# Side-chain changes in a minibinder against a bacterial hydrolase

A phenylalanine in a loop of the target, a bacterial hydrolase, lay at the centre of the site, where two helices of a 66-residue minibinder closed around its ring. All structures and outcomes here were computed, with prediction rather than assay deciding each comparison.

Target sequence: MVIAVDFDGTIVTHEYPNIGKEIPFAIDTLKRLQQSPDNLLVLWTVREGVELKEAVEFCRSRGLEFYAVNKNYPEESAEHPEPRKLKADLFIDDRNLGGLPDWGVIYRMIMNGKFFDPITNDIEPEYQLPKKKGLFKSLFG

Starting binder sequence: SPPVAPEVREFLREMLRELLRIKKEYGNSKEFREQAYRNLLLILEEAEAPNVTEEQFDEILKEAKQ

Co-folded model of the target and the binder:
Amino acid sequence: MVIAVDFDGTIVTHEYPNIGKEIPFAIDTLKRLQQSPDNLLVLWTVREGVELKEAVEFCRSRGLEFYAVNKNYPEESAEHPEPRKLKADLFIDDRNLGGLPDWGVIYRMIMNGKFFDPITNDIEPEYQLPKKKGLFKSLFG
Amino acid sequence: SPPVAPEVREFLREMLRELLRIKKEYGNSKEFREQAYRNLLLILEEAEAPNVTEEQFDEILKEAKQ
């Protein structure tokens, strides 16, 4: 599956042209998705030039590298461009209709392929509030 | 409870290490804690560790802090 991922408001909080605060689980989820050979991550961002290089380096320094950046594939030529709309199977963007789900929900929707096809639209988003409040006391205290 | 599978344990350790770095860099706000709490439970369920005990989690967290 080709997964287009935005940067500002999706991986980090939206503070363009600056890099915002890293959103917890965003990079970890994306790295986990990329471990499957069936998944190709494409960075799909309005950033250009220096700001784009900074975003790419921000991710790379945290262990996240993309298959392609603002392209359908690395070898895509700007001289003979494809249509402007990226040919991705899934778009992860805070400006999607309905907004950006929590990254734990995104993880579940894509990785739930053990029971469902992750490309199908038959997965209904459903939040189940955590019931193990004491479990993470050491982490947050 | 059965032991956490090695590959699941490694994934959780790395995830907790990154979460601790984010907490250190941006602080431990109420919003951070609530968001992290909800998302950790969802991820644990999908990583096939829905039955991880508090003791097992604390052991992995201790390793992530090293």

That residue, target Phe25, was surrounded by binder Met15 and Leu19 from helix 1 and Ala36, Asn39, Leu40 and Ile43 from helix 2. Target Leu135, Phe136, Leu139 and Phe140 offered further hydrophobic surface, while target Glu22, Asp28, Asp102 and Arg108 supplied charges. Each variant was made from the best design so far and compared with it.

## p.Ile22Arg + p.Ala36Gly + p.Leu41Tyr

Following p.Ile22Arg + p.Ala36Gly + p.Leu41Tyr, the complex showed greatly impaired predicted binding. Binder Ile22 had rested against target Glu22 and Pro24, Ala36 against target Phe25 and Phe140, and Leu41 against target Phe136. The variant could not be placed reliably. Disturbing three nonpolar contacts plausibly explained this, but no single change could be blamed.

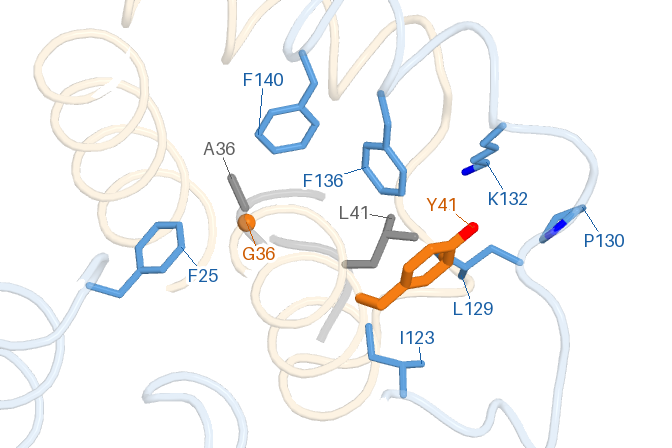
Binder p.Leu41Tyr and p.Ala36Gly near target Phe25, Phe136 and Phe140, with old side chains gray, new ones orange and target residues blue. Each close-up shows one of several predicted models, with close polar atoms joined by dashes; the text counts only contacts that most of the models share.

## p.Asn28Lys + p.Arg38Gly + p.Leu41Ile

According to the structural model, p.Asn28Lys + p.Arg38Gly + p.Leu41Ile sharply decreased binding. Binder loop residue Asn28 had hydrogen-bonded to the backbone of target Phe140, and binder Arg38 had formed a salt bridge with target Asp102. No dependable arrangement emerged. Glycine cannot keep that bridge and tends to destabilize helices, although the other changes may also have contributed.

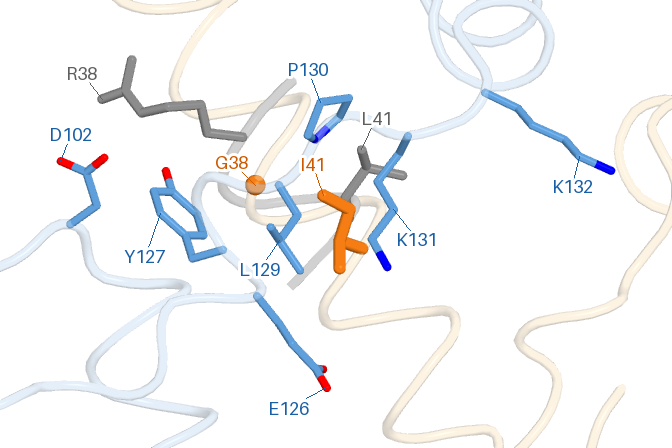
Binder p.Leu41Ile and p.Arg38Gly with target Asp102, Leu129 and Lys132.

## p.Glu46Gly + p.Glu54Val + p.Leu61Phe

Seemingly, the predicted affinity of p.Glu46Gly + p.Glu54Val + p.Leu61Phe was about that of the starting design. Binder Gly46 gave up a salt bridge to target Arg108. In helix 3, Val54 met target Gly134 and Leu135, and Phe61 kept leucine's contacts with target Ser138 and Leu139. Either these positions were tolerant or their effects cancelled. The starting design was retained.

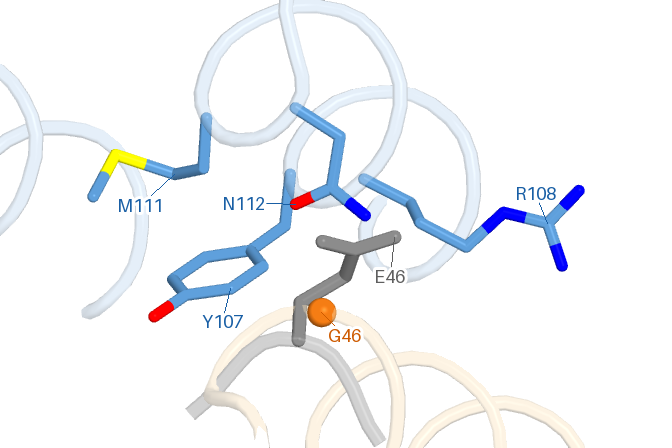
Binder p.Glu46Gly with target Tyr107 and Arg108.

## p.Glu18Arg + p.Glu48Trp

Following p.Glu18Arg + p.Glu48Trp, the modelled complex showed improved binding. In helix 1, binder Glu18 had sat near the like charge of target Glu22. Arg18 instead formed a salt bridge with target Asp28 and a hydrogen bond to the backbone of target Arg62, despite approaching target Lys31. Binder loop position 48 made no persistent contact before or after, so the charge reversal was the likelier cause, though it was not isolated. Both changes were carried forward.

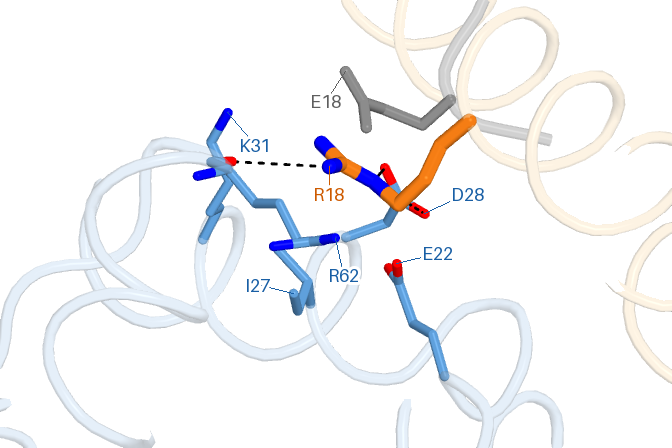
Binder p.Glu18Arg with target Glu22, Asp28, Lys31 and Arg62.

## p.Met15Gln + p.Asp58Glu

According to the model, p.Met15Gln + p.Asp58Glu greatly decreased binding. Binder Met15 had lain against target Phe25 and Asp28, whereas Asp58 in helix 3 only grazed target Ser138. The variant's placement was uncertain, but a polar amide beside the central aromatic ring seemed the more probable liability.

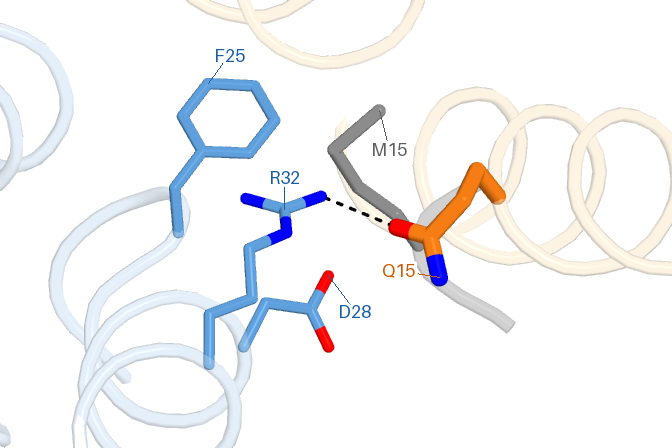
Binder p.Met15Gln with target Phe25, Asp28 and Arg32.

## p.Leu41Phe

The predicted affinity of p.Leu41Phe appeared lower than that of the best design so far. Binder Leu41 had contacted target Lys132, while phenylalanine found no lasting partner. Binder Asn39, Leu42 and Ile43 also lost packing against target Gly104, Val105 and Tyr107, respectively, suggesting that the ring altered the seating of helix 2.

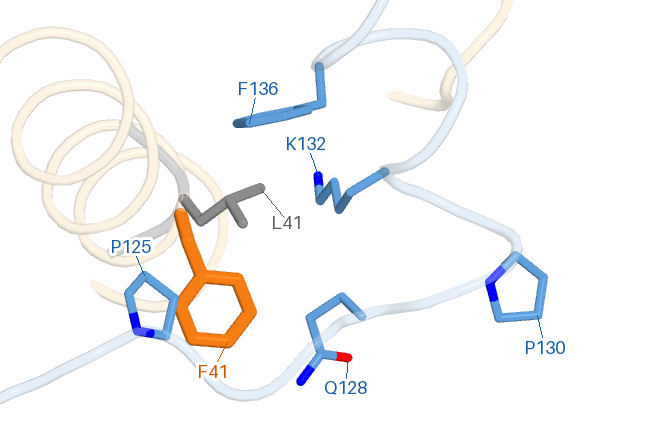
Binder p.Leu41Phe with target Pro130, Lys132 and Phe136.

## p.Arg18Tyr + p.Leu42Tyr + p.Ile43Val

Following p.Arg18Tyr + p.Leu42Tyr + p.Ile43Val, computed binding was severely impaired. Binder position 18 lost the charge that had paired with target Asp28. Binder Leu42, against target Gly104 and Val105, was enlarged, and Ile43, against target Phe25, was shortened. Any of these could have mattered, and there was no trustworthy complex to distinguish them.

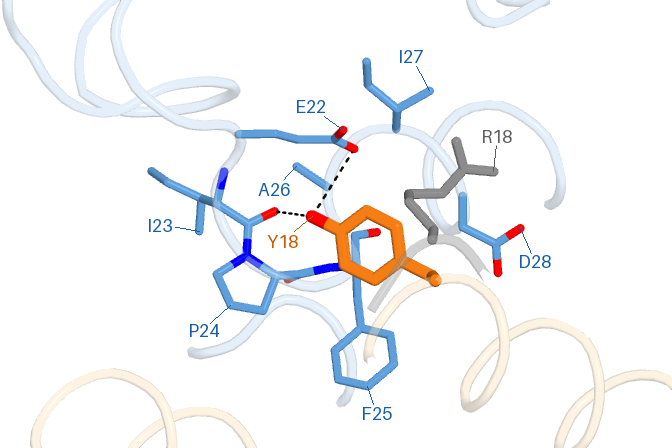
Binder p.Arg18Tyr with target Glu22, Ile27 and Asp28.

## p.Arg18Val + p.Ile22Arg

In the structural model, p.Arg18Val + p.Ile22Arg strongly decreased binding. Valine could not reproduce the salt bridge to target Asp28, and binder Arg22 put a charge where isoleucine had covered target Glu22 and Pro24. Moving arginine one turn along helix 1 apparently did not compensate, although the new geometry remained unresolved.

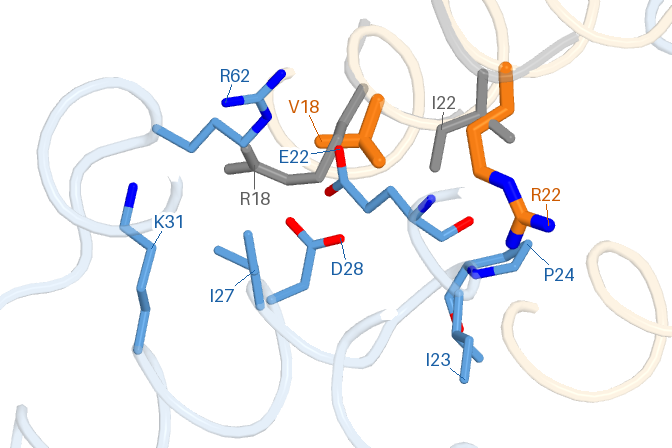
Binder p.Arg18Val and p.Ile22Arg, laid onto the earlier design's pose, with target Glu22, Pro24 and Asp28.

## p.Leu61Asp

Seemingly, p.Leu61Asp had lower predicted affinity than the best design so far. This helix 3 position exchanged hydrophobic contact with target Leu139 for a hydrogen bond to target Ser138. Binder Arg38 gained contact with target Leu129, but helix 2 lost packing at target Gly104, Val105 and Tyr107. The new bond probably did not repay these losses.

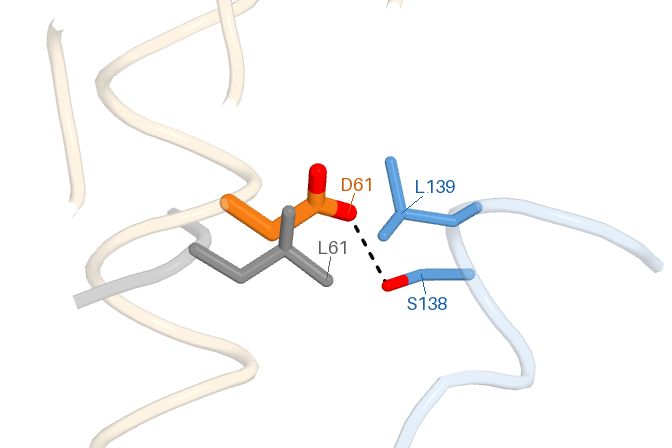
Binder p.Leu61Asp with target Ser138 and Leu139.

## p.Arg18Lys + p.Ile22Leu

Following p.Arg18Lys + p.Ile22Leu, predicted binding was greatly impaired. Charge and hydrophobicity were conserved, yet the binder had no well-defined position. Lysine lacks arginine's broad hydrogen-bonding group, and leucine branches differently from isoleucine, so the surface around target Glu22, Pro24 and Asp28 may have required a particular shape at one or both positions.

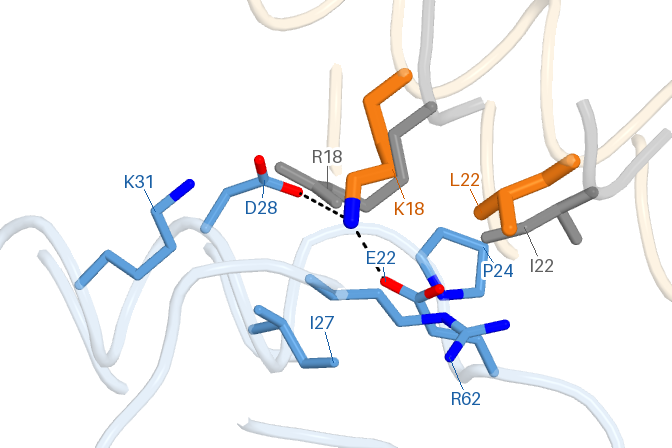
Binder p.Arg18Lys and p.Ile22Leu with target Glu22, Pro24 and Asp28.

## p.Asn28Asp + p.Ala47Gly + p.Asp58Glu

According to the model, p.Asn28Asp + p.Ala47Gly + p.Asp58Glu increased binding. Binder Glu58, one methylene longer than aspartate, hydrogen-bonded to target Ser138. Binder Gly47, like alanine, only brushed target Tyr107, and binder Asp28 lost the bond to target Phe140. Elsewhere, binder Phe11 gained contact with target Lys31 and Gln35, and binder Glu14 paired with that lysine, while some other contacts lapsed. Longer reach or a more flexible loop may have helped. All three changes were carried forward.

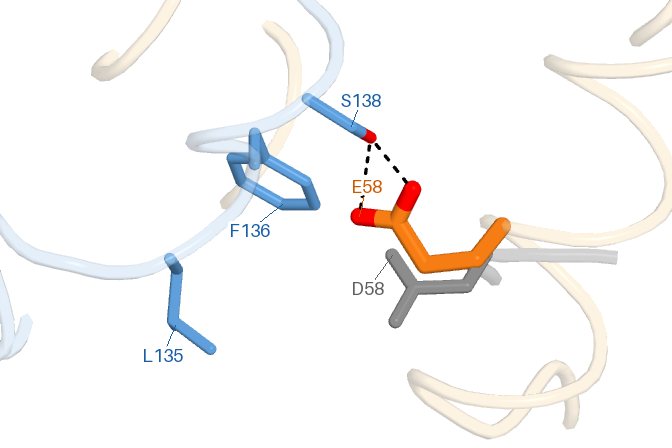
Binder p.Asp58Glu with target Leu135, Phe136 and Ser138.

## p.Phe11Gln + p.Ile43Phe + p.Glu45Ile

The computed affinity of p.Phe11Gln + p.Ile43Phe + p.Glu45Ile seemed lower than that of the best design so far. Binder Phe11 had lain across target Lys31, Arg32 and Gln35, a surface glutamine scarcely reached. In helix 2, Phe43 kept target Phe25 and added Gly104, while Ile45 lost contact with target Pro130. Lost packing at binder position 11 was a plausible but unisolated cause.

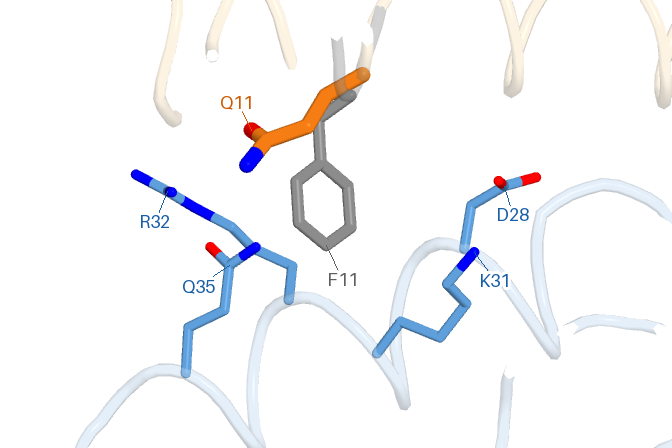
Binder p.Phe11Gln with target Lys31, Arg32 and Gln35.

## p.Phe11Ile + p.Met15Asp + p.Gln35Val

Following p.Phe11Ile + p.Met15Asp + p.Gln35Val, modelled binding was severely impaired. No credible complex was obtained. Binder Asp15 would have put a negative charge beside target Phe25 and Asp28, inviting both a desolvation cost and repulsion. Losing the ring of binder Phe11, or the light contact of binder Gln35 near target Pro24, may have added to this.

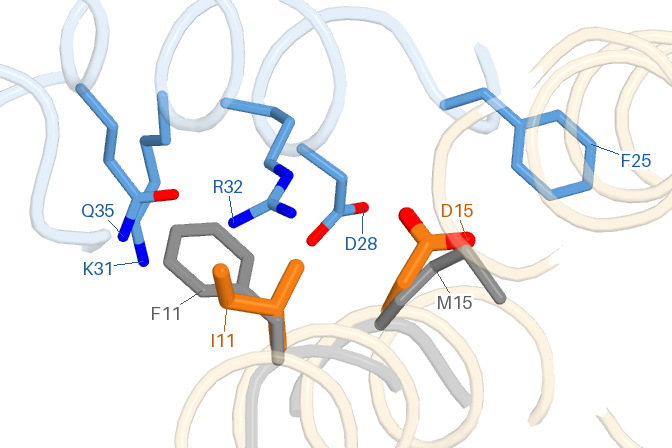
Binder p.Phe11Ile and p.Met15Asp, laid onto the earlier design's pose, with target Phe25, Asp28 and Arg32.

## p.Glu7Gln + p.Ala36Trp

According to the model, p.Glu7Gln + p.Ala36Trp sharply decreased binding. In helix 1, Gln7 lost glutamate's salt bridge to target Arg32 and hydrogen bond to target Gln35. Binder Trp36 touched target Leu139 and Phe140 but, unlike alanine, missed Phe25. Binder Leu40 also left that ring, and Leu44 left target Phe136, suggesting that tryptophan wedged the surfaces apart.

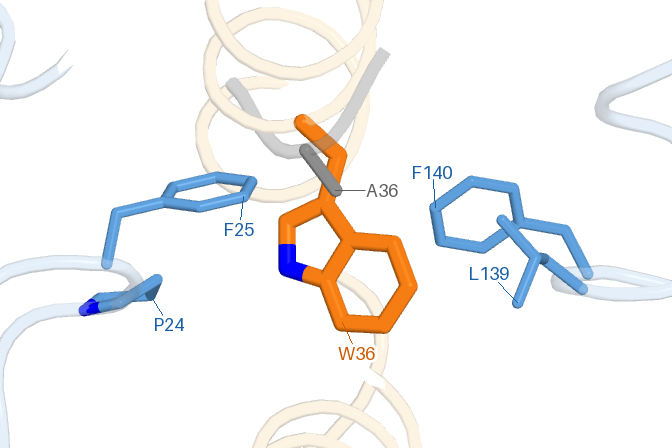
Binder p.Ala36Trp with target Phe25, Leu139 and Phe140.

## p.Met15Lys

Seemingly, the predicted affinity of p.Met15Lys was far below that of the best design so far. This change alone left the binder without a reliable placement. Although lysine might have paired with target Asp28, methionine had also covered target Phe25, where burying a charge was probably costly. The earlier glutamine and aspartate variants fitted the same nonpolar preference.

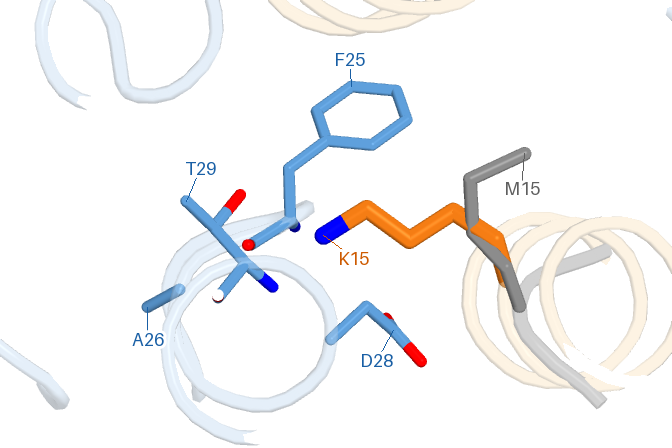
Binder p.Met15Lys, laid onto the earlier design's pose, with target Phe25 and Asp28.

## p.Asp28Asn

Following p.Asp28Asn, the complex showed greatly improved predicted binding. The reversion restored the binder loop's hydrogen bond to the backbone of target Phe140, plausibly because asparagine can donate to a carbonyl and charged aspartate cannot. Binder Gln35 and Leu41 gained contact with target Pro24 and Leu129, respectively, although binder Glu14 lost its salt bridge. The earlier gain had thus probably come despite p.Asn28Asp. Asparagine was carried forward.

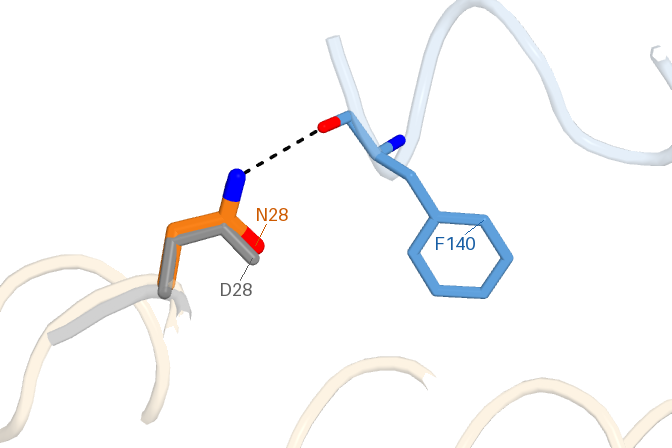
Binder p.Asp28Asn with target Phe140.

## p.Leu19Gln + p.Ala36Ile + p.Glu58Ala

In the structural model, p.Leu19Gln + p.Ala36Ile + p.Glu58Ala strongly decreased binding. Binder Leu19 had spanned target Phe25 and Leu139; glutamine hydrogen-bonded to target Asp28 and the Phe25 backbone but lost Leu139. Binder Ile36 added bulk against target Pro24, Ala58 lost the bond to target Ser138, and Lys23 lost its bond to target Leu139. New polar contacts apparently could not offset the disruption.

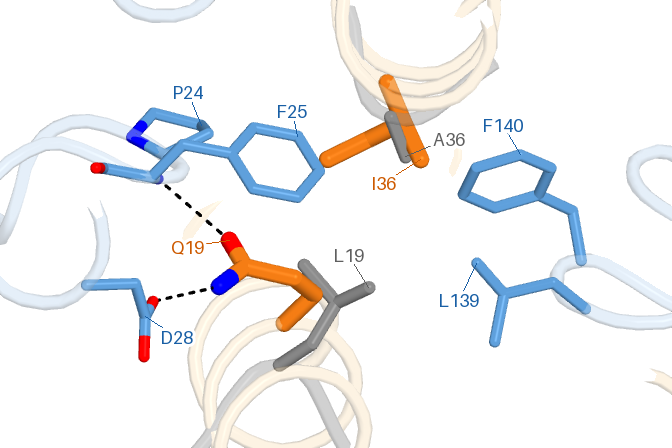
Binder p.Leu19Gln and p.Ala36Ile with target Phe25, Asp28, Leu139 and Phe140.

## p.Gln35Arg

The predicted affinity of p.Gln35Arg appeared far lower than that of the best design so far. In helix 2, glutamine had rested on target Pro24, whereas arginine only skimmed target Ile23 and Asp102 without a salt bridge. Binder Phe11 lost target Lys31 and Gln35 while binder Arg18 and Tyr26 gained contacts, hinting that helix 1 shifted. The contacts did not fully explain so large a loss.

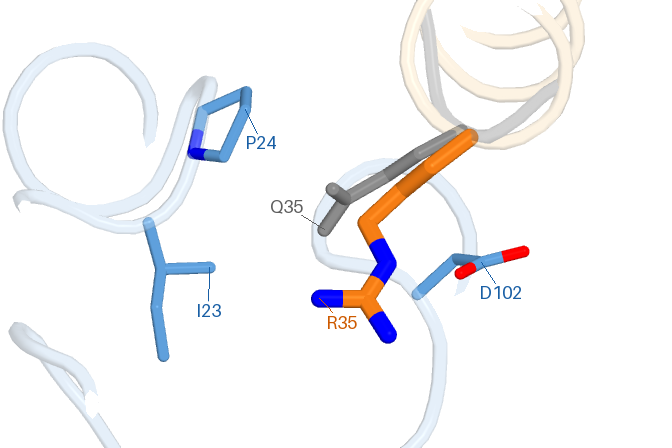
Binder p.Gln35Arg with target Ile23, Pro24 and Asp102.

## The design carrying p.Glu18Arg + p.Ala47Gly + p.Glu48Trp + p.Asp58Glu

The best design overall arose from the p.Asp28Asn reversion and was predicted to bind far better than the start. In its complex, binder Arg18 bridged both target Glu22 and Asp28, and binder Trp48 now lay against target Arg32 and Tyr107.

Final binder sequence: SPPVAPEVREFLREMLRRLLRIKKEYGNSKEFREQAYRNLLLILEEGWAPNVTEEQFEEILKEAKQ

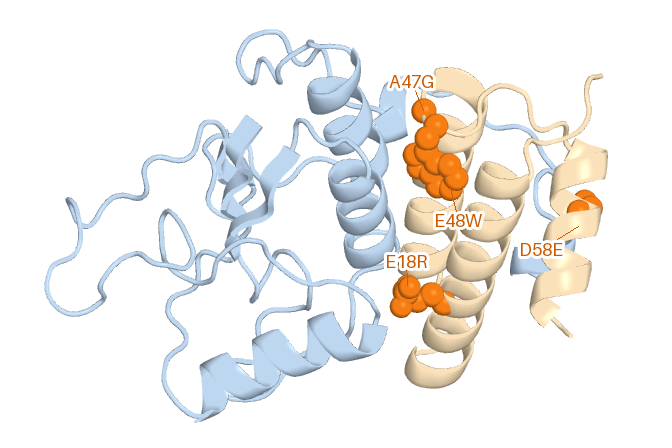
The final complex, with the target pale blue, the binder pale orange and side chains differing from the start as orange spheres.

## What the predictions favored

The predictions favored a closely fitted hydrophobic centre: binder Met15, Leu19, Ala36, Leu40 and Ile43 around target Phe25, an aliphatic Leu41 nearby, and a nonpolar residue at binder position 61 against target Leu139. Around it, they favored a hydrogen-bond donor, binder Asn28, for the target Phe140 backbone, and neutral binder Gln35 against target Pro24. Support for binder Arg18 facing the acidic pair, Ile22 on target Pro24, aromatic Phe11, small Ala36 and Glu58 reaching target Ser138 came only from combined changes, as did support for Leu19, Ile43 and the salt bridges of binder Glu7 and Arg38.

Single changes argued against lysine at binder position 15, aspartate at 28 or 61, arginine at 35 and phenylalanine at 41. Combined changes also cautioned against polarity at 19, bulk at 36 and even conservative replacement of 18 and 22 together. Overall, the predictions favored keeping the cover over target Phe25 nonpolar and placing matched charges and hydrogen bonds at its rim.